# Redesigning a nanobody against a DUF2185 protein

The target is a DUF2185 domain-containing protein from Cyanophyceae.

Target sequence: MSDWLFDDPPNVAVITTLQVIEGKPILYVSHDEEDGVWQFHTNETFRDSDAKVVSLRRIVELDPSVTQLANLPLGWIAVRSGLGEIWQTFKRSK

Starting nanobody, numbered sequentially: QVQLVESGGGMVQPGGSLRLSCAASGFTVGKYQMSWVRRAPGKGPEWVSTITRNGGGTSYADSVKGRFTISRDNAKNTLYLQMNSLKPEDTALYYCATLRKTGGRARYHWGQGTQVTVSS

Predicted structure:
Amino acid sequence: MSDWLFDDPPNVAVITTLQVIEGKPILYVSHDEEDGVWQFHTNETFRDSDAKVVSLRRIVELDPSVTQLANLPLGWIAVRSGLGEIWQTFKRSK
Amino acid sequence: QVQLVESGGGMVQPGGSLRLSCAASGFTVGKYQMSWVRRAPGKGPEWVSTITRNGGGTSYADSVKGRFTISRDNAKNTLYLQMNSLKPEDTALYYCATLRKTGGRARYHWGQGTQVTVSS
């Protein structure tokens, strides 16, 4: 689609959590250097069983504000304190 | 210890069918959501389908809905993907995958993949 801001296609596999699927806000985003995968979390601890694979399109449908991070480089993370707050980005120290 | 082995791929003509299998060892597949993910040459992993632990919920990428069916046999520790009405754009290396927490982050566990090639 011409309106798609990520380099990744809309159907790329990404990681999220049950809490995000159930409607909690996305507060932590990573673009992982090790495998190139995006992760979208509530910034809370989660159990193995809470991890979910979905399409990137599904995440954008749940919370369009993640498109602000479409250019987040590999190895970087973004956090915010709540919905509507500014994303703070920084490179993962490892 | 954890191992996933995909099989059942091959070459088929458009409109054909294949059934993929994924044998798991080193963990109980029935405790985890399982997914199929595919990778075409030069592309990142594309989500295909997901099935809940007990098989009560399934979901599919729009591009495969109505053509592919994910299923599981927890007694055999095995995941399946029935692929019907195959198209050239389905050509990819297909992986079964689960997520496990490693170092505080979720990471894919998947096998070597099984190649599906759809060509006339």

All structures and binding effects here are model predictions, not experimental findings.

## Q33S

Problem: Gln33, in the binder's CDR1 loop, rests against target Lys52. Does Q33S retain less affinity than the starting design?

Solution: No, it is predicted to hold far more, and Ser33 is kept. Serine only grazes the target, but other contacts appear: binder Thr50 hydrogen-bonds to target Val53's backbone, while binder Arg100 and Lys101 gain contacts with target Asp48. A smaller side chain may let its neighbors settle closer.

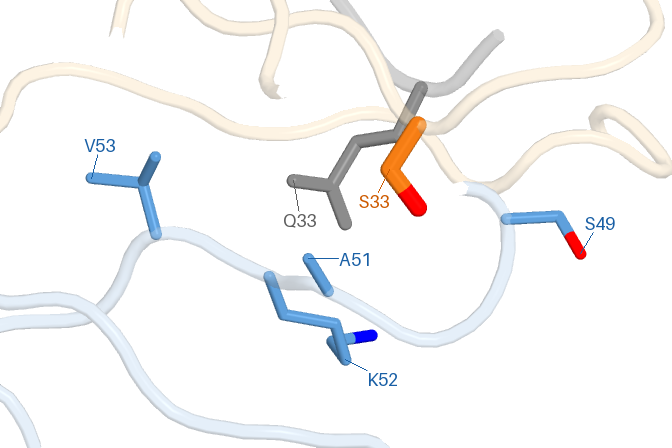
Q33S beside target Ala51 and Lys52, with the old side chain gray, the new one orange and target residues blue. Each close-up shows one of several predicted models, with close polar atoms joined by dashes; the text goes by what most predictions agree on, which may be fewer bonds.

## K101R

Problem: Lys101 in CDR3 touches and hydrogen-bonds to target Phe46 and Asp48. Can you tell whether K101R improves affinity?

Solution: Predicted affinity drops sharply, and the binder has no reliable placement. Positive charge alone is apparently insufficient, and arginine's broader tip may fit poorly.

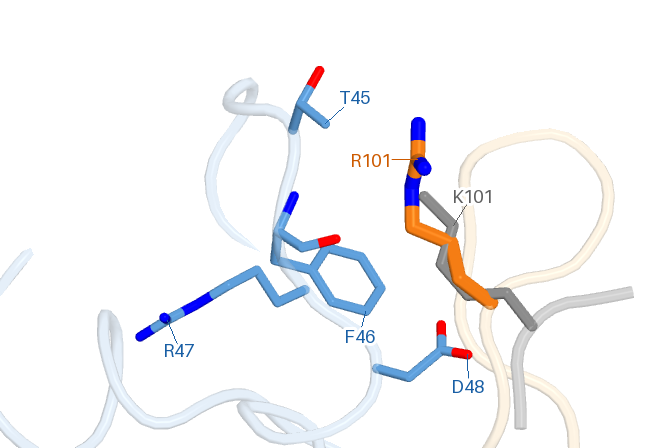
K101R beside target Phe46 and Asp48.

## R53G/Y108M

Problem: Arg53 in CDR2 touches target Ser49, and Tyr108 in CDR3 lies against target Ile15, Val37 and Val53. Does R53G/Y108M give better affinity than the best design so far?

Solution: Yes, predicted affinity is better, and both replacements carry forward. Gly53 makes no lasting contact, while Met108 meets target Ala13, Ile15 and Val53. Flexible methionine may suit this hydrophobic patch, though either replacement could be responsible.

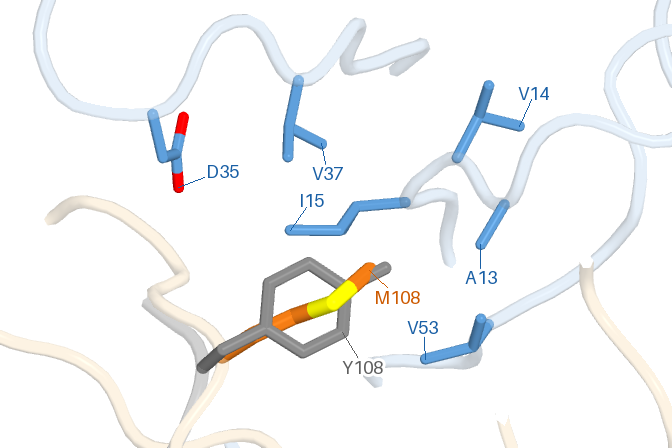
Y108M beside target Ala13, Ile15 and Val53.

## S33D

Problem: Binder Ser33 now hydrogen-bonds to target Ala51's backbone. What would you expect from S33D?

Solution: Expect weaker binding. Aspartate forms a salt bridge with target Lys52, but the backbone bond disappears and framework Val37 leaves target Ala13. The new charge pair apparently cannot repay those losses.

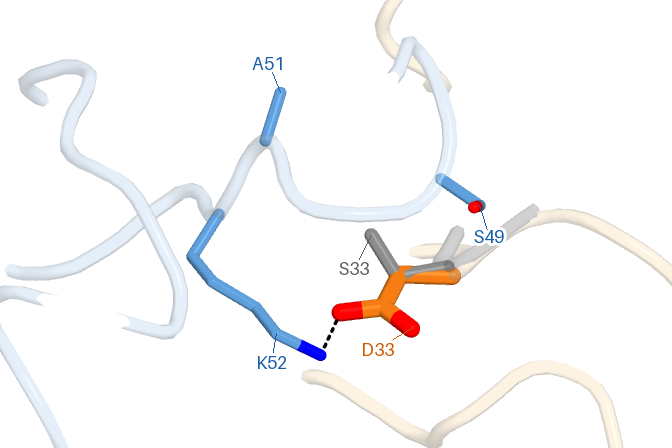
S33D beside target Ala51 and Lys52.

## S33V/K101Y

Problem: Binder Ser33 and Lys101 bond to the target backbone at Ala51 and Phe46, respectively. With S33V/K101Y, does the binder hold on any differently?

Solution: Yes, it is predicted to lose much of its hold, and no dependable pose emerges. Valine lacks serine's hydroxyl and tyrosine adds a bulky ring, so either could be at fault.

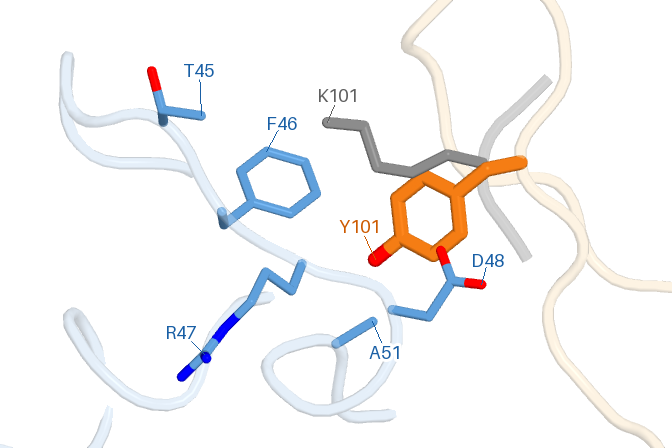
K101Y beside target Phe46 and Asp48.

## R107K

Problem: Arg107 in CDR3 forms salt bridges with target Asp32 and Glu34. Does R107K retain less affinity than the best design so far?

Solution: No, predicted affinity is about the same, and Arg107 stays. Lysine only brushes target Glu34, suggesting that these bridges add little, at least while a positive charge remains.

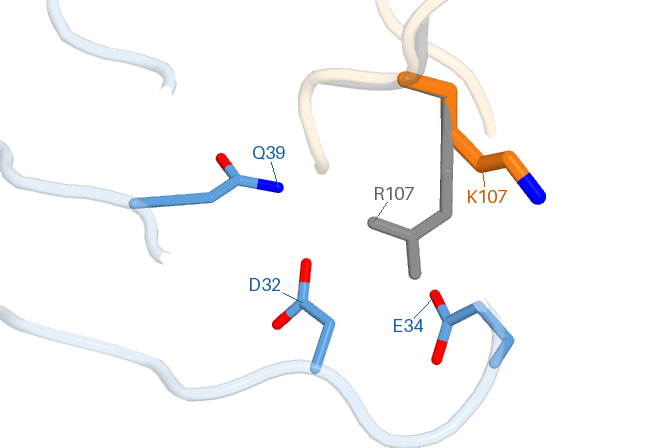
R107K beside target Asp32 and Glu34.

## K101D

Problem: Binder Lys101 lies along target Phe46 and Asp48. Would you say K101D improves affinity?

Solution: No, computed affinity drops steeply. Aspartate's backbone bonds to target Asp48, but the contacts with target Phe46 vanish. A short, negative side chain probably sits badly beside another aspartate.

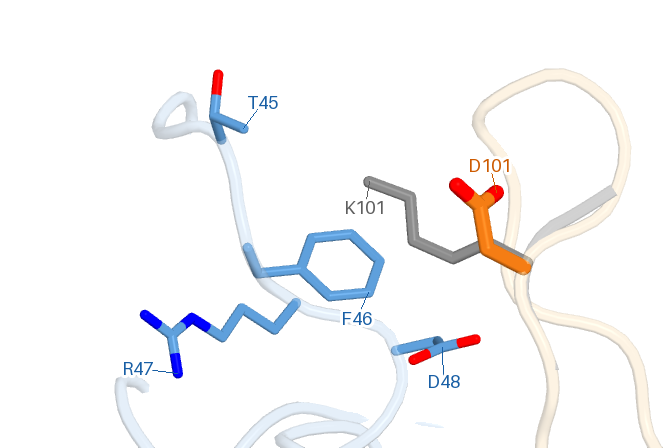
K101D beside target Phe46 and Asp48.

## L99M

Problem: Leu99 in CDR3 nestles among target Ile15, Ala51, Lys52 and Val53. Does L99M give better affinity?

Solution: No, predicted affinity is far poorer. Methionine keeps these contacts except target Lys52. Binder Ser33 switches its bond from target Ala51 to Lys52, and binder Ala106 leaves target Ile15. The site may require leucine's branched shape.

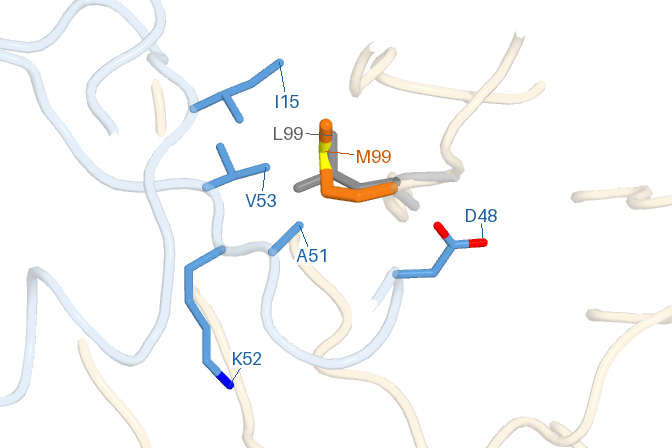
L99M among target Ile15, Ala51, Lys52 and Val53.

## T50I/R107K

Problem: Thr50 in CDR2 bonds to target Val53's backbone, and binder Arg107 pairs with target Asp32 and Glu34. What would you expect from T50I/R107K?

Solution: Expect much weaker binding. Ile50 trades the bond for contact with target Lys52, Lys107 loses the bridges, and binder Ser33 again switches partners. Since R107K alone changes little, suspicion falls on T50I or the combination.

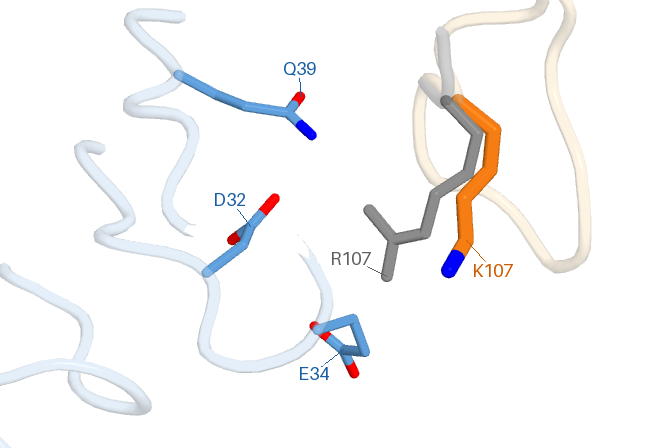
R107K beside target Asp32, Glu34 and Gln39.

## K101V

Problem: Binder Lys101 touches target Phe46 and Asp48, bonding to the former's backbone. If we swap in K101V, does the hold change?

Solution: Yes, the modelled hold weakens. Valine still touches both residues, but its side chain cannot hydrogen-bond, and it may be too short to stand in for lysine.

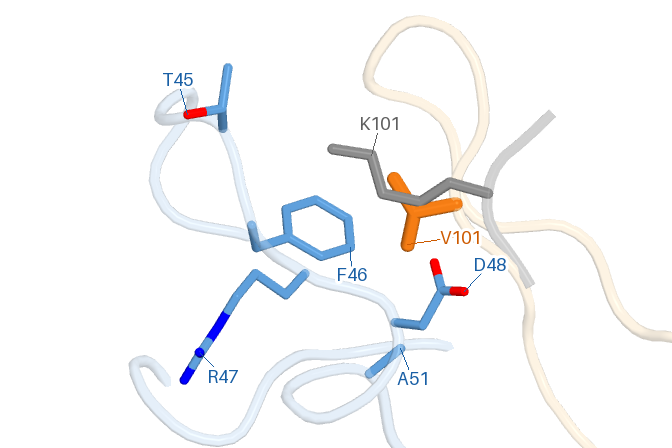
K101V beside target Phe46 and Asp48.

## G104R

Problem: Gly104 in CDR3 makes no consistent target contact. Does G104R retain less affinity than the best design so far?

Solution: No, it is predicted to hold more, and Arg104 is kept. It leans on target Tyr28 and bonds to target Thr42's backbone, while binder Arg105 gains contact with target Tyr28 and Gln39. This added reach seems to outweigh the salt bridges lost at target Glu34 and Asp48.

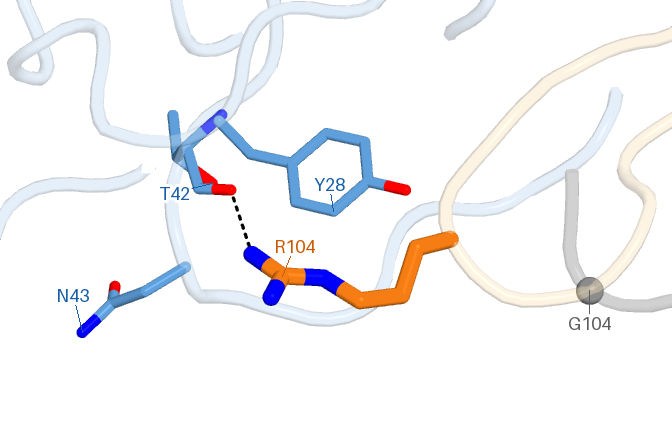
G104R beside target Tyr28 and Thr42, with the old binder overlaid on the new pose.

## N54G/L99R

Problem: Asn54 in CDR2 has no regular target partner, while binder Leu99 sits against target Ile15, Ala51, Lys52 and Val53. Can you tell whether N54G/L99R improves affinity?

Solution: Predicted affinity drops greatly, although Arg99 keeps those contacts and adds a bond to target Ala51's backbone. Burying a charge in a mostly hydrophobic site is a likely cost, but Gly54 may contribute.

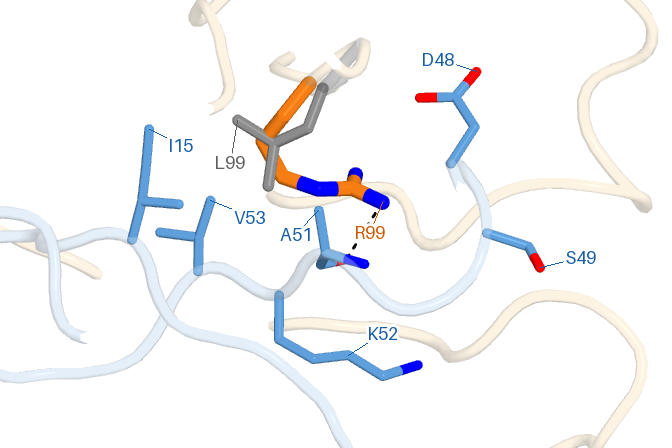
L99R among target Ile15, Ala51 and Val53.

## T50I

Problem: Binder Thr50 still bonds to target Val53's backbone. Does T50I alone give better affinity?

Solution: No, predicted affinity is poorer. Isoleucine touches target Lys52 but has no hydroxyl to make the bond, which probably explains the loss.

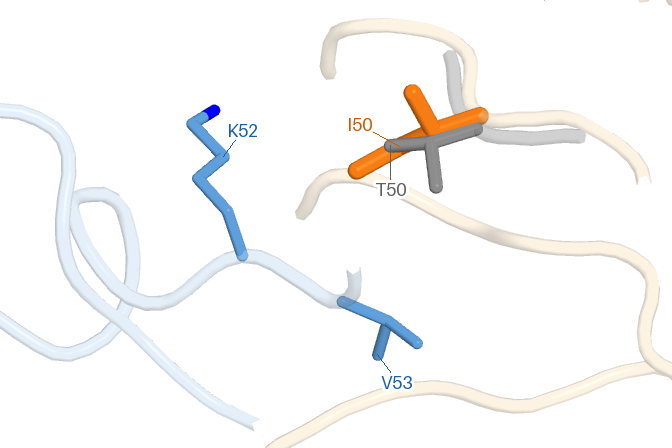
T50I beside target Lys52 and Val53.

## K101T

Problem: Binder Lys101 now rests on target Phe46 and bonds through its own backbone to target Asp48. What would you expect from K101T?

Solution: Expect weaker binding. Threonine adds hydrogen bonds to both residues, yet binder Arg104 and Arg105 leave target Tyr28. The shorter side chain may gain local bonds at the expense of the rest of the loop.

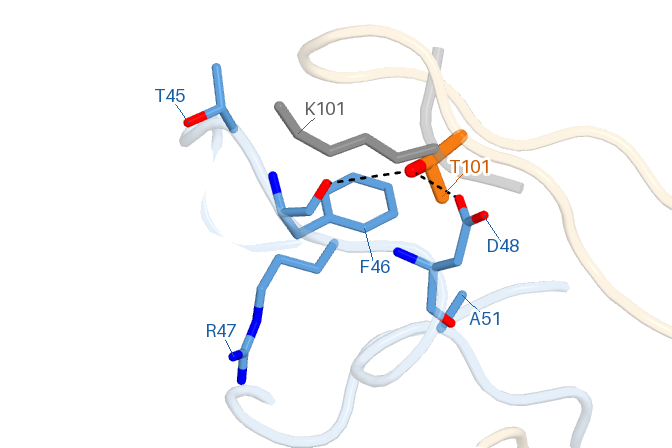
K101T beside target Phe46, Arg47 and Asp48.

## S35Y/L99M

Problem: Ser35 in CDR1 touches target Val53, and binder Leu99 meets target Ile15, Ala51, Lys52 and Val53. With S35Y/L99M, does the binder hold on differently?

Solution: Yes, its predicted hold is far weaker. Met99 keeps leucine's partners and Tyr35 bonds to target Val53's backbone, but framework Trp47 loses its own bond there. Framework contacts with target Val12 and Ala13 also thin out. Tyrosine may crowd the site, though L99M alone already fares badly.

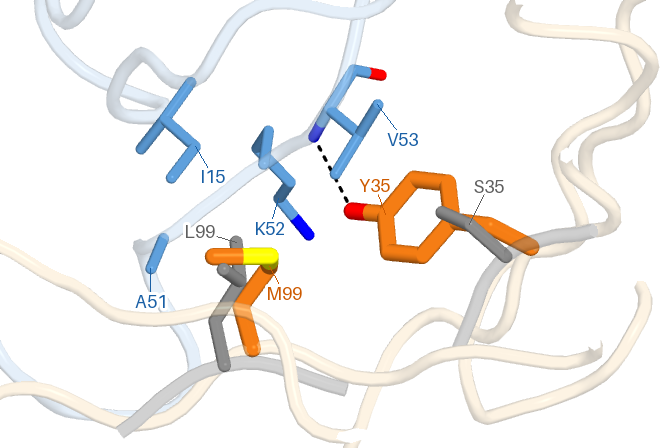
S35Y/L99M among target Ile15, Lys52 and Val53.

## L99Y/R105Y

Problem: Binder Leu99 sits by target Ile15 and Val53. Arg105 in CDR3 touches target Tyr28, Gln39 and the like-charged Arg92, and pairs with target Asp32. Does L99Y/R105Y retain less affinity?

Solution: Yes, far less is predicted, with no trustworthy pose to inspect. Tyrosine may be too large at position 99, or removing the salt bridge may hurt.

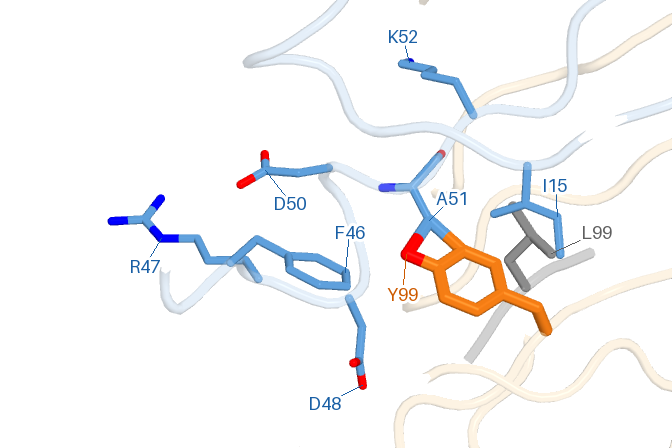
L99Y among target Ile15, Ala51 and Lys52.

## N54I

Problem: Binder Asn54 makes no lasting target contact. Would you say N54I improves affinity?

Solution: No, computed affinity is about steady, and Asn54 stays. Isoleucine finds no stable partner either, so the position seems peripheral.

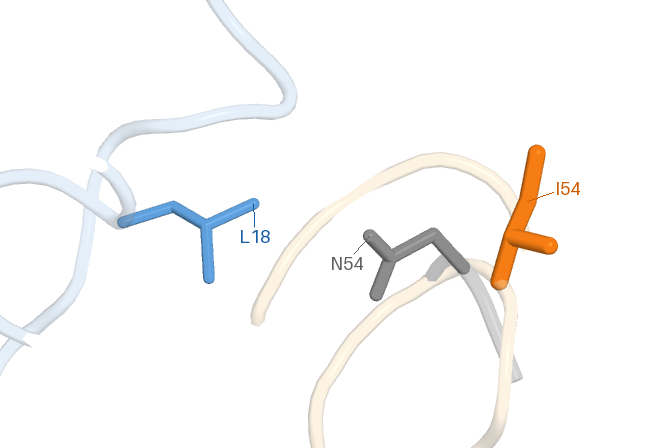
N54I with target Leu18.

## What this target wants

The best design overall carries Q33S/R53G/G104R/Y108M and is predicted to bind far better than the start, with a confidently modelled interface.

Final sequence: QVQLVESGGGMVQPGGSLRLSCAASGFTVGKYSMSWVRRAPGKGPEWVSTITGNGGGTSYADSVKGRFTISRDNAKNTLYLQMNSLKPEDTALYYCATLRKTGRRARMHWGQGTQVTVSS

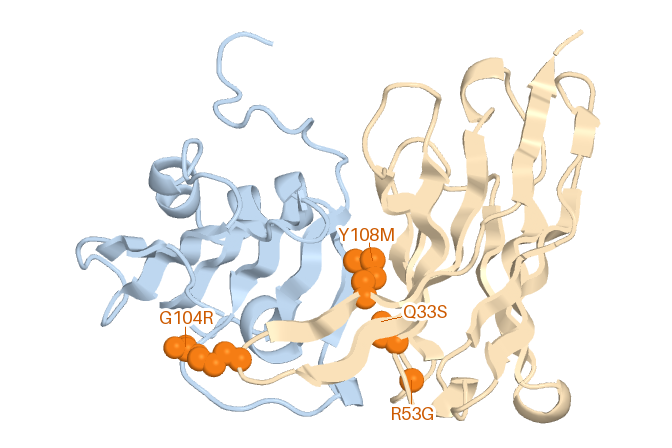
The final complex, with the target pale blue, the binder pale orange and changed side chains as orange spheres.

In the model, framework Pro45 and Trp47 pair backbone to backbone with target Ala13 and Asn11, supported by binder Val37 and Glu46, although no design tests these positions. Over target Ile15 and Val53, the predictions favor well-fitted hydrophobic side chains: leucine at binder position 99 and methionine at 108, the latter tested only alongside Gly53.

Elsewhere on the binder, they favor a small, neutral serine at 33, threonine's hydroxyl at 50, and lysine at 101 beside target Phe46 and Asp48. A long arginine at 104 extends the interface to target Tyr28 and Thr42, with binder Arg105 alongside. Position 54 tolerates isoleucine, and 107 tolerates lysine.

The predictions argue against aspartate at 33, isoleucine at 50, and replacing Leu99 or Lys101, even with similar residues. An extra hydrogen bond or salt bridge does not by itself improve predicted binding, so check what the neighboring residues give up for it.